Substitutions in a minibinder against an Apioideae S-protein homolog

The target is an S-protein homolog from Apioideae.

Target sequence: MRPNKFFPALAIAIYLISTKCYSKITVEIISGIHSHAEPVRVRCQSKDDDLGYHSLESQEHMDWQFKPTLLGNTLFFCHFYWNGKDKSIVVYDNNKMYAKCINRVQRILKCCWKVKADGFYFSNINRRGTYVKMYDW

Starting binder sequence: MRRSYTKAELQAILARKRREYAAQGYASTARPTGEDYEPFSFYVRRPEDGKPELRFRRPFRVA

The two are predicted to dock like this:
Amino acid sequence: MRPNKFFPALAIAIYLISTKCYSKITVEIISGIHSHAEPVRVRCQSKDDDLGYHSLESQEHMDWQFKPTLLGNTLFFCHFYWNGKDKSIVVYDNNKMYAKCINRVQRILKCCWKVKADGFYFSNINRRGTYVKMYDW
Amino acid sequence: MRRSYTKAELQAILARKRREYAAQGYASTARPTGEDYEPFSFYVRRPEDGKPELRFRRPFRVA
Repeated sequence: MRPNKFFPALAIAIYLISTKCYSKITVEIISGIHSHAEPVRVRCQSKDDDLGYHSLESQEHMDWQFKPTLLGNTLFFCHFYWNGKDKSIVVYDNNKMYAKCINRVQRILKCCWKVKADGFYFSNINRRGTYVKMYDW
Repeated sequence: MRRSYTKAELQAILARKRREYAAQGYASTARPTGEDYEPFSFYVRRPEDGKPELRFRRPFRVA
């Protein structure tokens, strides 16, 4: 018979540590638009969160963090507006993109998107990570 | 041609951005980073629940 007094406190401590130590995903949006052009406007959403509208002038960044659910789908999509054009893209999909955002050298999970005049570029910010064009406008 | 910003110019750019967010009802707080490329940045939150917290950054070179 093991005394049970020690397991509840330890289980609570492990749970709290585990929830705080879960790897967070960072999604970053970067404006690569020329400095004299109008800003990029962007609205990013998931099922549970609406980040609202943000204006990014040349070289401006925005980023946010979240913990992906292990049992559900976490999906963020962003609608971009620039120069009379608009485009919606998926910037994070837990089923398809988790591995693409892993940077094991720096121990971070970061999905970086750069918006340029000719389209949308992706990187996970590692040694092999240059920006790769993923979509046109 | 890329130019360097004075500290005052960059502070004015960031202050304008924070006012734009405040006009949309967001709260913001400053959290400077110490990376090689010293970005001026701030965090933006909705006042109702504080979520999601977004970080705005503008990388720069100081003149």

All structures and binding effects described here are computed, and none has been measured.

Design 1 makes Leu54→Ile + Arg58→Met in the starting binder, which serves as the first template. Both sit in the binder's third strand, where Leu54 packs against target Leu51, His54 and Met62, and Arg58 forms salt bridges with target Glu57 and Glu60. The pair is predicted to be tolerated, and the template stays. Ile54 keeps the same neighbors, and Met58 still lies against Glu60. The lost salt bridges may be worth little, or may be offset by new packing from binder Phe56.

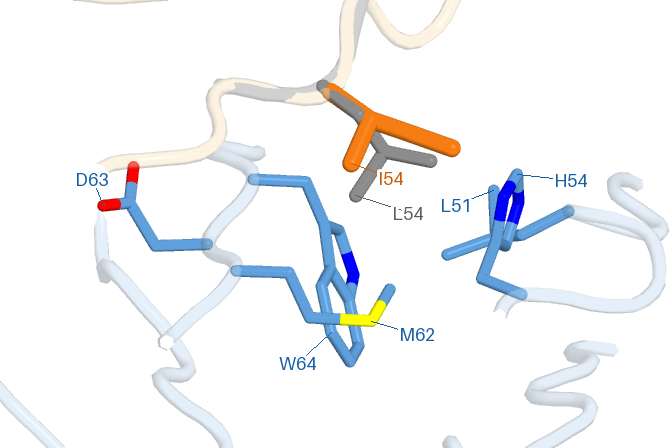
Leu54→Ile near target Leu51, His54 and Met62, with the old side chain in gray, the new one in orange and target residues in blue. Dashes in these pictures mark polar contacts in a single prediction; some don't hold up in repeat predictions, and the text doesn't count them.

Design 2 is Leu54→Phe + Arg55→Tyr. Beside the hydrophobic contacts of Leu54, Arg55 pairs with target Asp63 through both a backbone hydrogen bond and a salt bridge. Predicted affinity decreases sharply. Phe54 trades Leu51 and Met62 for target Trp64, Tyr55 keeps the backbone bond without the charge, and binder Arg57 loses its salt bridge to target Glu28. Two bulky rings may fit poorly along this strand, though their effects cannot be separated.

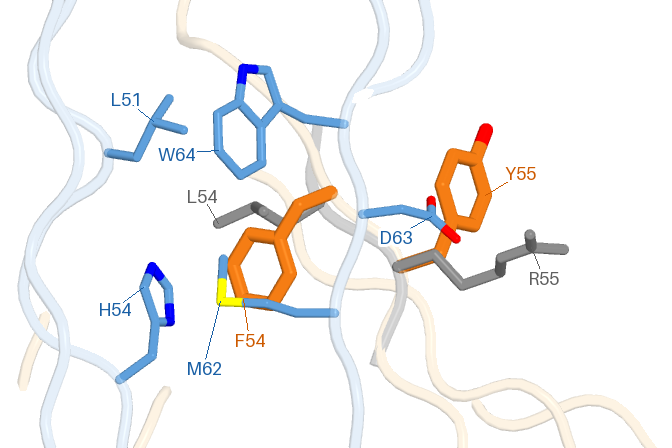
Leu54→Phe + Arg55→Tyr with target Leu51, His54, Met62, Asp63 and Trp64.

Design 3 combines Pro52→Val + Arg58→Phe. Pro52, in the loop before the third strand, rests on target Leu51, while Arg58 bridges the two target glutamates. This design comes out ahead in the prediction and becomes the template. Val52 touches target Asp49 and Trp64 as well as Leu51, Phe58 lies against Glu60, and binder Phe56 gains target His54 and Met62. Wider nonpolar packing plausibly outweighs the lost salt bridges, but neither substitution can be credited alone.

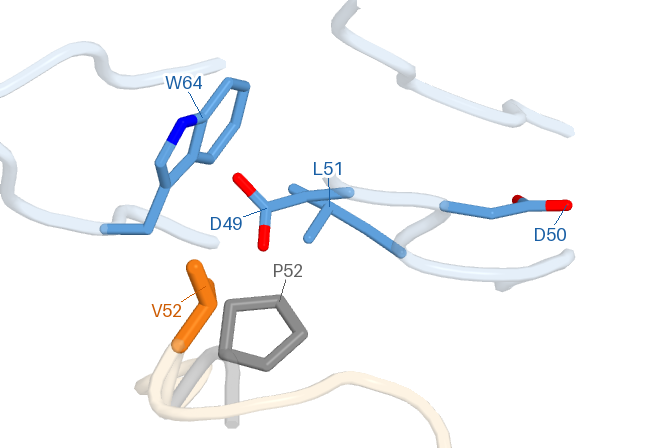
Pro52→Val beside target Asp49, Leu51 and Trp64.

In design 4, Tyr21→Arg + Phe56→His, both positions face target His54. Tyr21, on the binder's helix, stacks against it and hydrogen-bonds to it, and Phe56 also reaches target Leu56 and Met62. The result is a large predicted loss. No reliable bound arrangement emerges, so the new contacts are unknown. More polar side chains probably suit this largely nonpolar patch poorly.

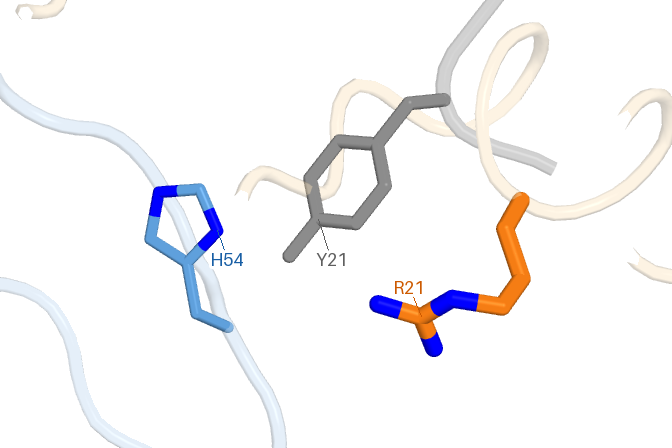
Tyr21→Arg near target His54, with the variant laid onto the template's pose.

Design 5 carries Tyr21→Thr + Arg57→Leu. Tyr21 leans on target His54. Arg57, in the third strand, forms salt bridges with target Glu28 and Asp63 and a backbone hydrogen bond with target His61. The pair is predicted to be severely damaging, and the model cannot place the binder with confidence. Threonine is likely too short to stand in for the ring, and leucine cannot pair with acids, so either could be responsible.

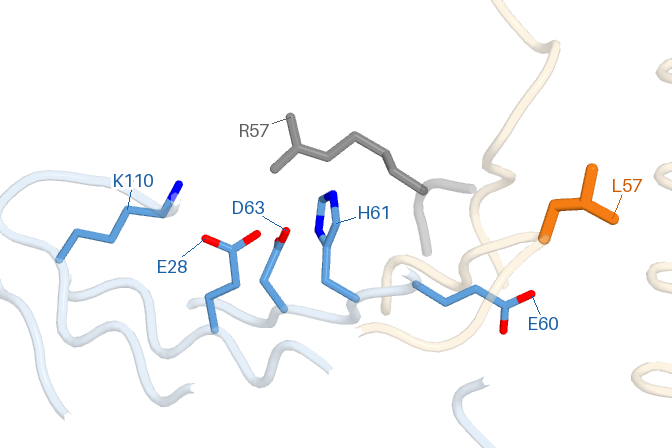
Arg57→Leu near target Glu28, His61 and Asp63, with the variant laid onto the template's pose.

Design 6 changes two binder loop residues, Tyr26→Val + Tyr37→Arg. Tyr26 hydrogen-bonds to the backbone of target Leu51 and touches target His54, while Tyr37 hydrogen-bonds to target Gln59. Predicted affinity is lower. Neither replacement holds a stable contact, and the binder shifts so that its N-terminal segment meets target Ser35, Ser58 and Gln59. Those contacts apparently do not make up for the tyrosines.

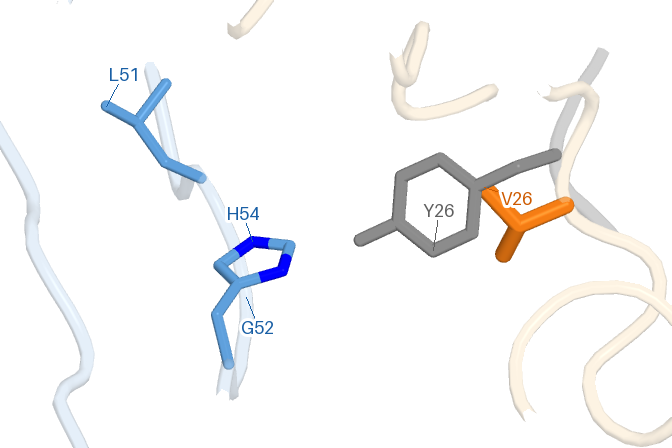
Tyr26→Val near target Leu51, Gly52 and His54.

Design 7 is Ala27→Thr + Glu38→Asp. Ala27, in the first strand, has no lasting contact with the target, whereas loop residue Glu38 hydrogen-bonds to target His61 and pairs with target Arg127. The design falls behind in the prediction. Neither new residue engages the target, and binder Phe56 slips off target His54 and Met62. Aspartate may be too short to reach, although threonine could also disturb the binder's own structure.

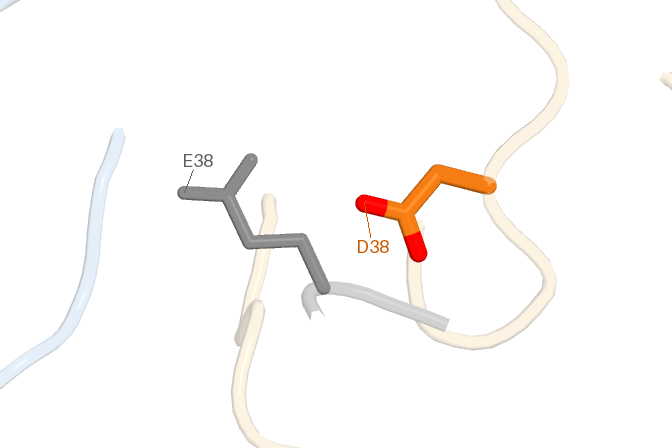
Glu38→Asp, with the old binder laid onto the new pose and no target residue close enough to be drawn.

Design 8 tests Arg55→Asn + Phe58→Ser, at the binder residues lying against target Asp63 and Glu60, respectively. Predicted affinity is essentially unchanged, and the template is kept. Asn55 retains the backbone bond to Asp63 and replaces the salt bridge with a hydrogen bond, while Ser58 hydrogen-bonds to Glu60. Small polar groups seem able to serve these acids, so neither the charge at 55 nor the ring at 58 looks indispensable.

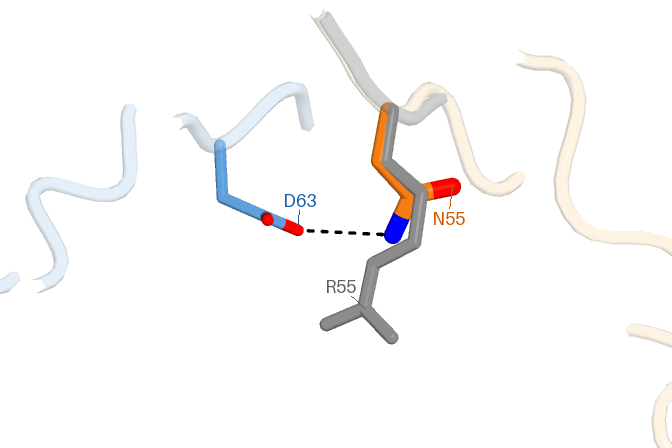
Arg55→Asn beside target Asp63.

Design 9 has the single substitution Arg55→Lys, where the arginine makes backbone, packing and ionic contacts with target Asp63. It is predicted to be tolerated, with no gain to carry forward. Lysine reproduces each interaction, as suits another long, positively charged side chain.

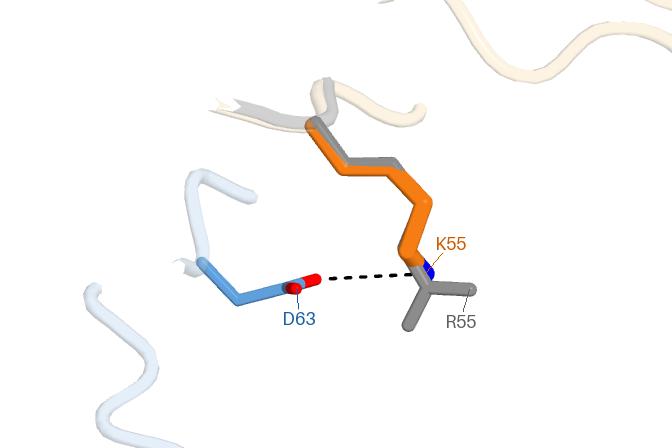
Arg55→Lys beside target Asp63.

Design 10 is Pro39→Trp, in the binder's second strand, where the proline makes no consistent target contact. Predicted affinity increases, and this becomes the template. Trp39 packs against target His61 and the binder settles into a new position. Its Tyr5 now hydrogen-bonds to the backbone of target Ser58, and its Ile13 and Arg16 meet target Glu57, while its Glu38 lets go of His61. The large indole probably covers surface that proline could not reach, and the repositioning may add to the benefit.

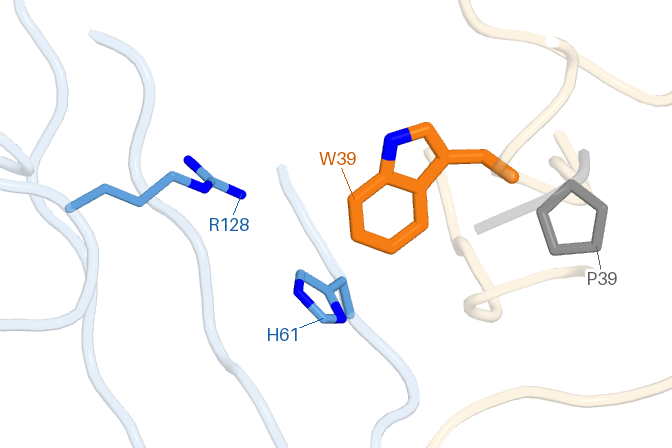
Pro39→Trp near target His61 and Arg128, with the old binder laid onto the new pose.

Design 11 introduces Met1→Asn + Arg57→His. The binder's terminal Met1 only grazes target His34 and Ser35, while Arg57 pairs with target Glu28 and Asp63, close to the like-charged target Lys110. The outcome is a predicted loss. Asn1 remains marginal. His57 keeps the backbone bond to target His61 and hydrogen-bonds to Asp63, but forms no salt bridge, and the helix loses contacts with target Ser55 and Glu57. The shorter, mostly neutral histidine is the likelier cause.

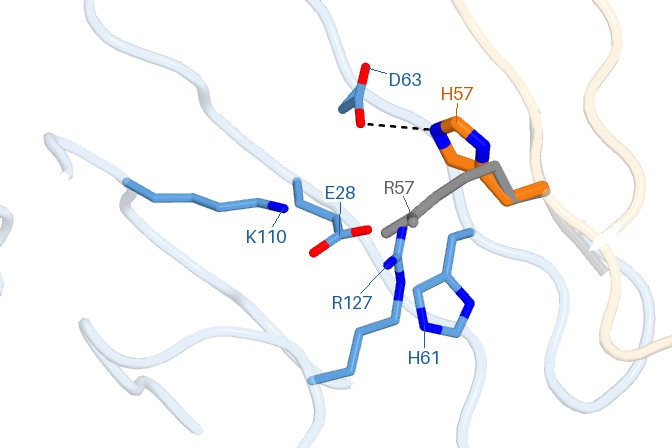
Arg57→His among target Glu28, His61, Asp63 and Lys110.

Design 12 is Lys17→Phe + Phe58→Gln. From the helix, Lys17 hydrogen-bonds to the backbone of target Ser55 and pairs with target Glu60, while Phe58 lies across target Glu57 and Glu60. Predicted affinity is far lower, and no dependable binding mode is found. Phenylalanine can supply neither of the lysine's polar interactions. Since position 58 accepted a polar residue in design 8, suspicion falls mainly on position 17.

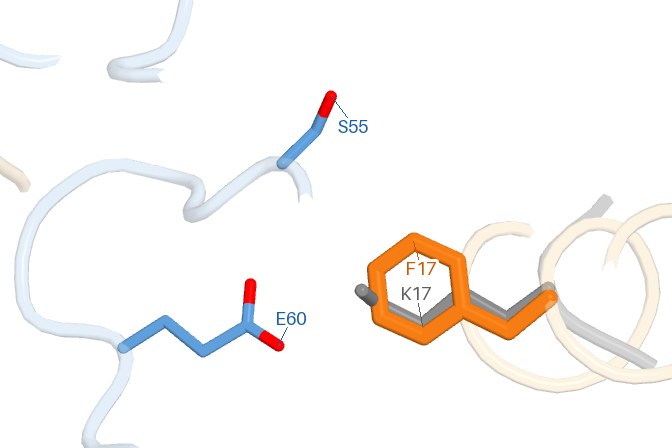
Lys17→Phe near target Ser55 and Glu60, with the variant laid onto the template's pose.

Design 13 joins Leu54→Ala + Phe58→Tyr. In this template, Leu54 touches target Leu51, His54 and Trp64, and Phe58 covers target Glu57 and Glu60. The combination is predicted to be damaging. Ala54 contacts His54 and Met62 but not Leu51, and Tyr58 hydrogen-bonds to Glu60 while leaving Glu57. The binder shifts, shedding target contacts at its Tyr5, Ile13 and Lys17. Alanine may underfill the hydrophobic patch, though the tyrosine could share the blame.

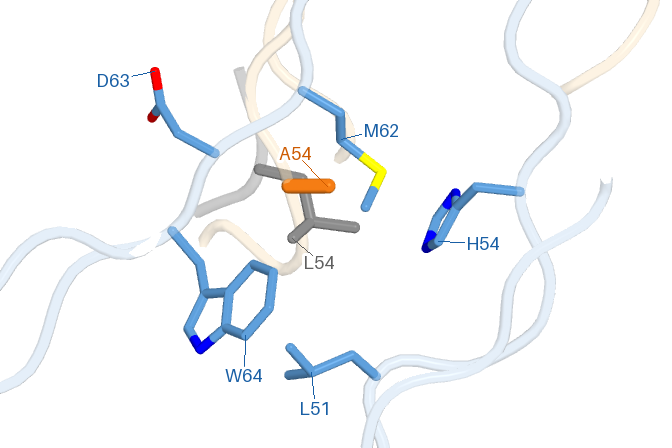
Leu54→Ala among target Leu51, His54, Met62 and Trp64.

Design 14 makes Glu20→Tyr + Leu54→Met. Glu20, on the helix, holds no regular target contact, and Leu54 sits against target Leu51, His54 and Trp64. The pair is predicted to be advantageous and is adopted as the template. Tyr20 reaches the backbone of target Tyr53 with a hydrogen bond, and Met54 packs on Leu51, His54 and target Met62. Both the added bond and the fit of a flexible hydrophobic chain could contribute.

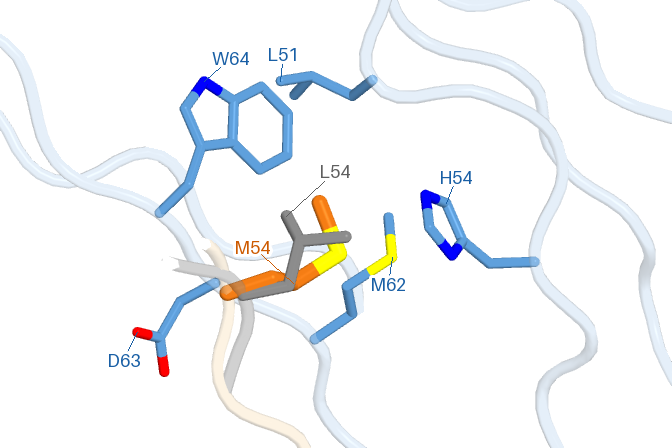
Leu54→Met among target Leu51, His54, Met62 and Trp64.

Design 15 applies Met54→Leu alone, keeping Tyr20 and replacing the residue that touches target Leu51, His54 and Met62. It comes out behind in the prediction. Leucine again contacts target Trp64 instead of Met62. This isolates a predicted benefit of methionine in this template, perhaps because its unbranched chain follows the surface more closely. The separate worth of Tyr20 remains unknown.

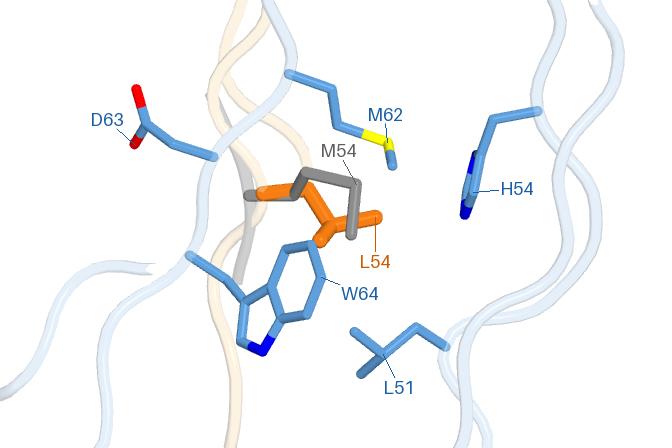
Met54→Leu among target Leu51, His54, Met62 and Trp64.

Design 16 is Arg16→Gln + Phe58→Tyr. Both binder residues touch target Glu57, Arg16 by a salt bridge from the helix and Phe58 by packing that extends to target Glu60. Predicted affinity decreases. Gln16 drops out of the interface, and Tyr58 hydrogen-bonds to Glu60 but leaves Glu57. Losing both contacts with Glu57 is a plausible cause, without singling out either substitution.

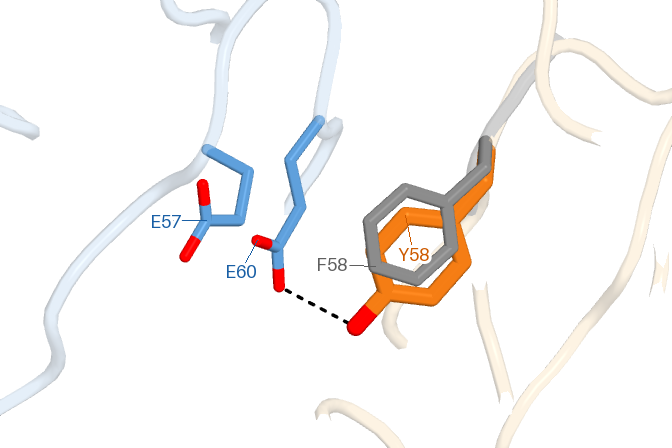
Phe58→Tyr beside target Glu57 and Glu60.

Design 17 is Arg57→Asn. The arginine pairs with target Glu28 and packs on target His61, with target Lys110 nearby. The substitution brings a predicted loss. Asn57 preserves the backbone bond to His61 and hydrogen-bonds to target Asp63, but gives up the salt bridge and the packing, and binder Met54 leaves target Met62. As with leucine and histidine here, the side chain seems to lack the reach and charge needed for Glu28.

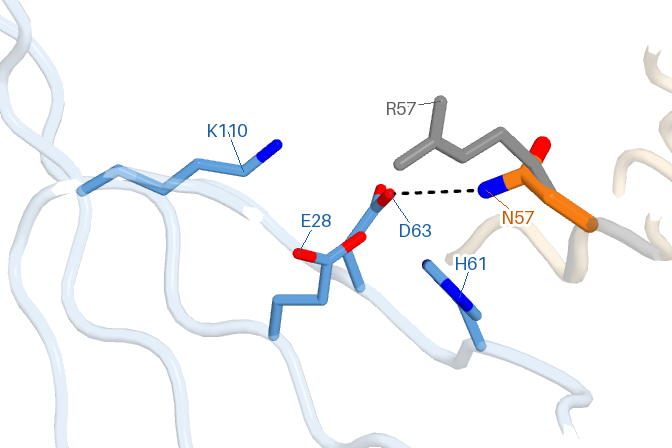
Arg57→Asn among target Glu28, His61, Asp63 and Lys110.

The best overall is design 14, which carries Glu20→Tyr + Pro39→Trp + Pro52→Val + Leu54→Met + Arg58→Phe. Its predicted affinity is far higher than that of the starting binder, and its interface is modelled with confidence.

Final binder sequence: MRRSYTKAELQAILARKRRYYAAQGYASTARPTGEDYEWFSFYVRRPEDGKVEMRFRFPFRVA

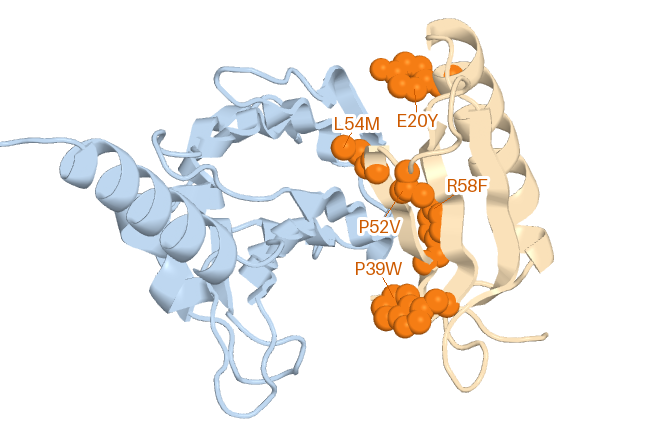
The whole final complex, with the target in pale blue, the binder in pale orange and side chains that differ from the start as orange spheres.

The predictions favor a binder whose third strand pairs with the target backbone at His61 and Asp63, through binder positions 57 and 55. Arginine is preferred at 57, where it reaches target Glu28, while 55 accepts arginine, lysine or asparagine. The target patch of Leu51, His54, Leu56 and Met62 favors hydrophobic and aromatic cover from binder Met54, Phe56 and Tyr21, and target His61 favors the large ring of binder Trp39. On the helix, the predictions support keeping Arg16 and Lys17 opposite target Glu57 and Glu60. Position 58 is more permissive, and Phe58, Val52 and Tyr20 were each gained only as part of a pair.

The clearest changes to avoid are shorter, uncharged residues at 57 and a return to leucine at 54. On the weaker evidence of paired substitutions, the predictions also disfavor alanine or phenylalanine at 54, tyrosine at 55 or 58, histidine at 56, aspartate at 38, removal of the helix's positive charges at 16 and 17, and loss of the tyrosines at 21, 26 and 37.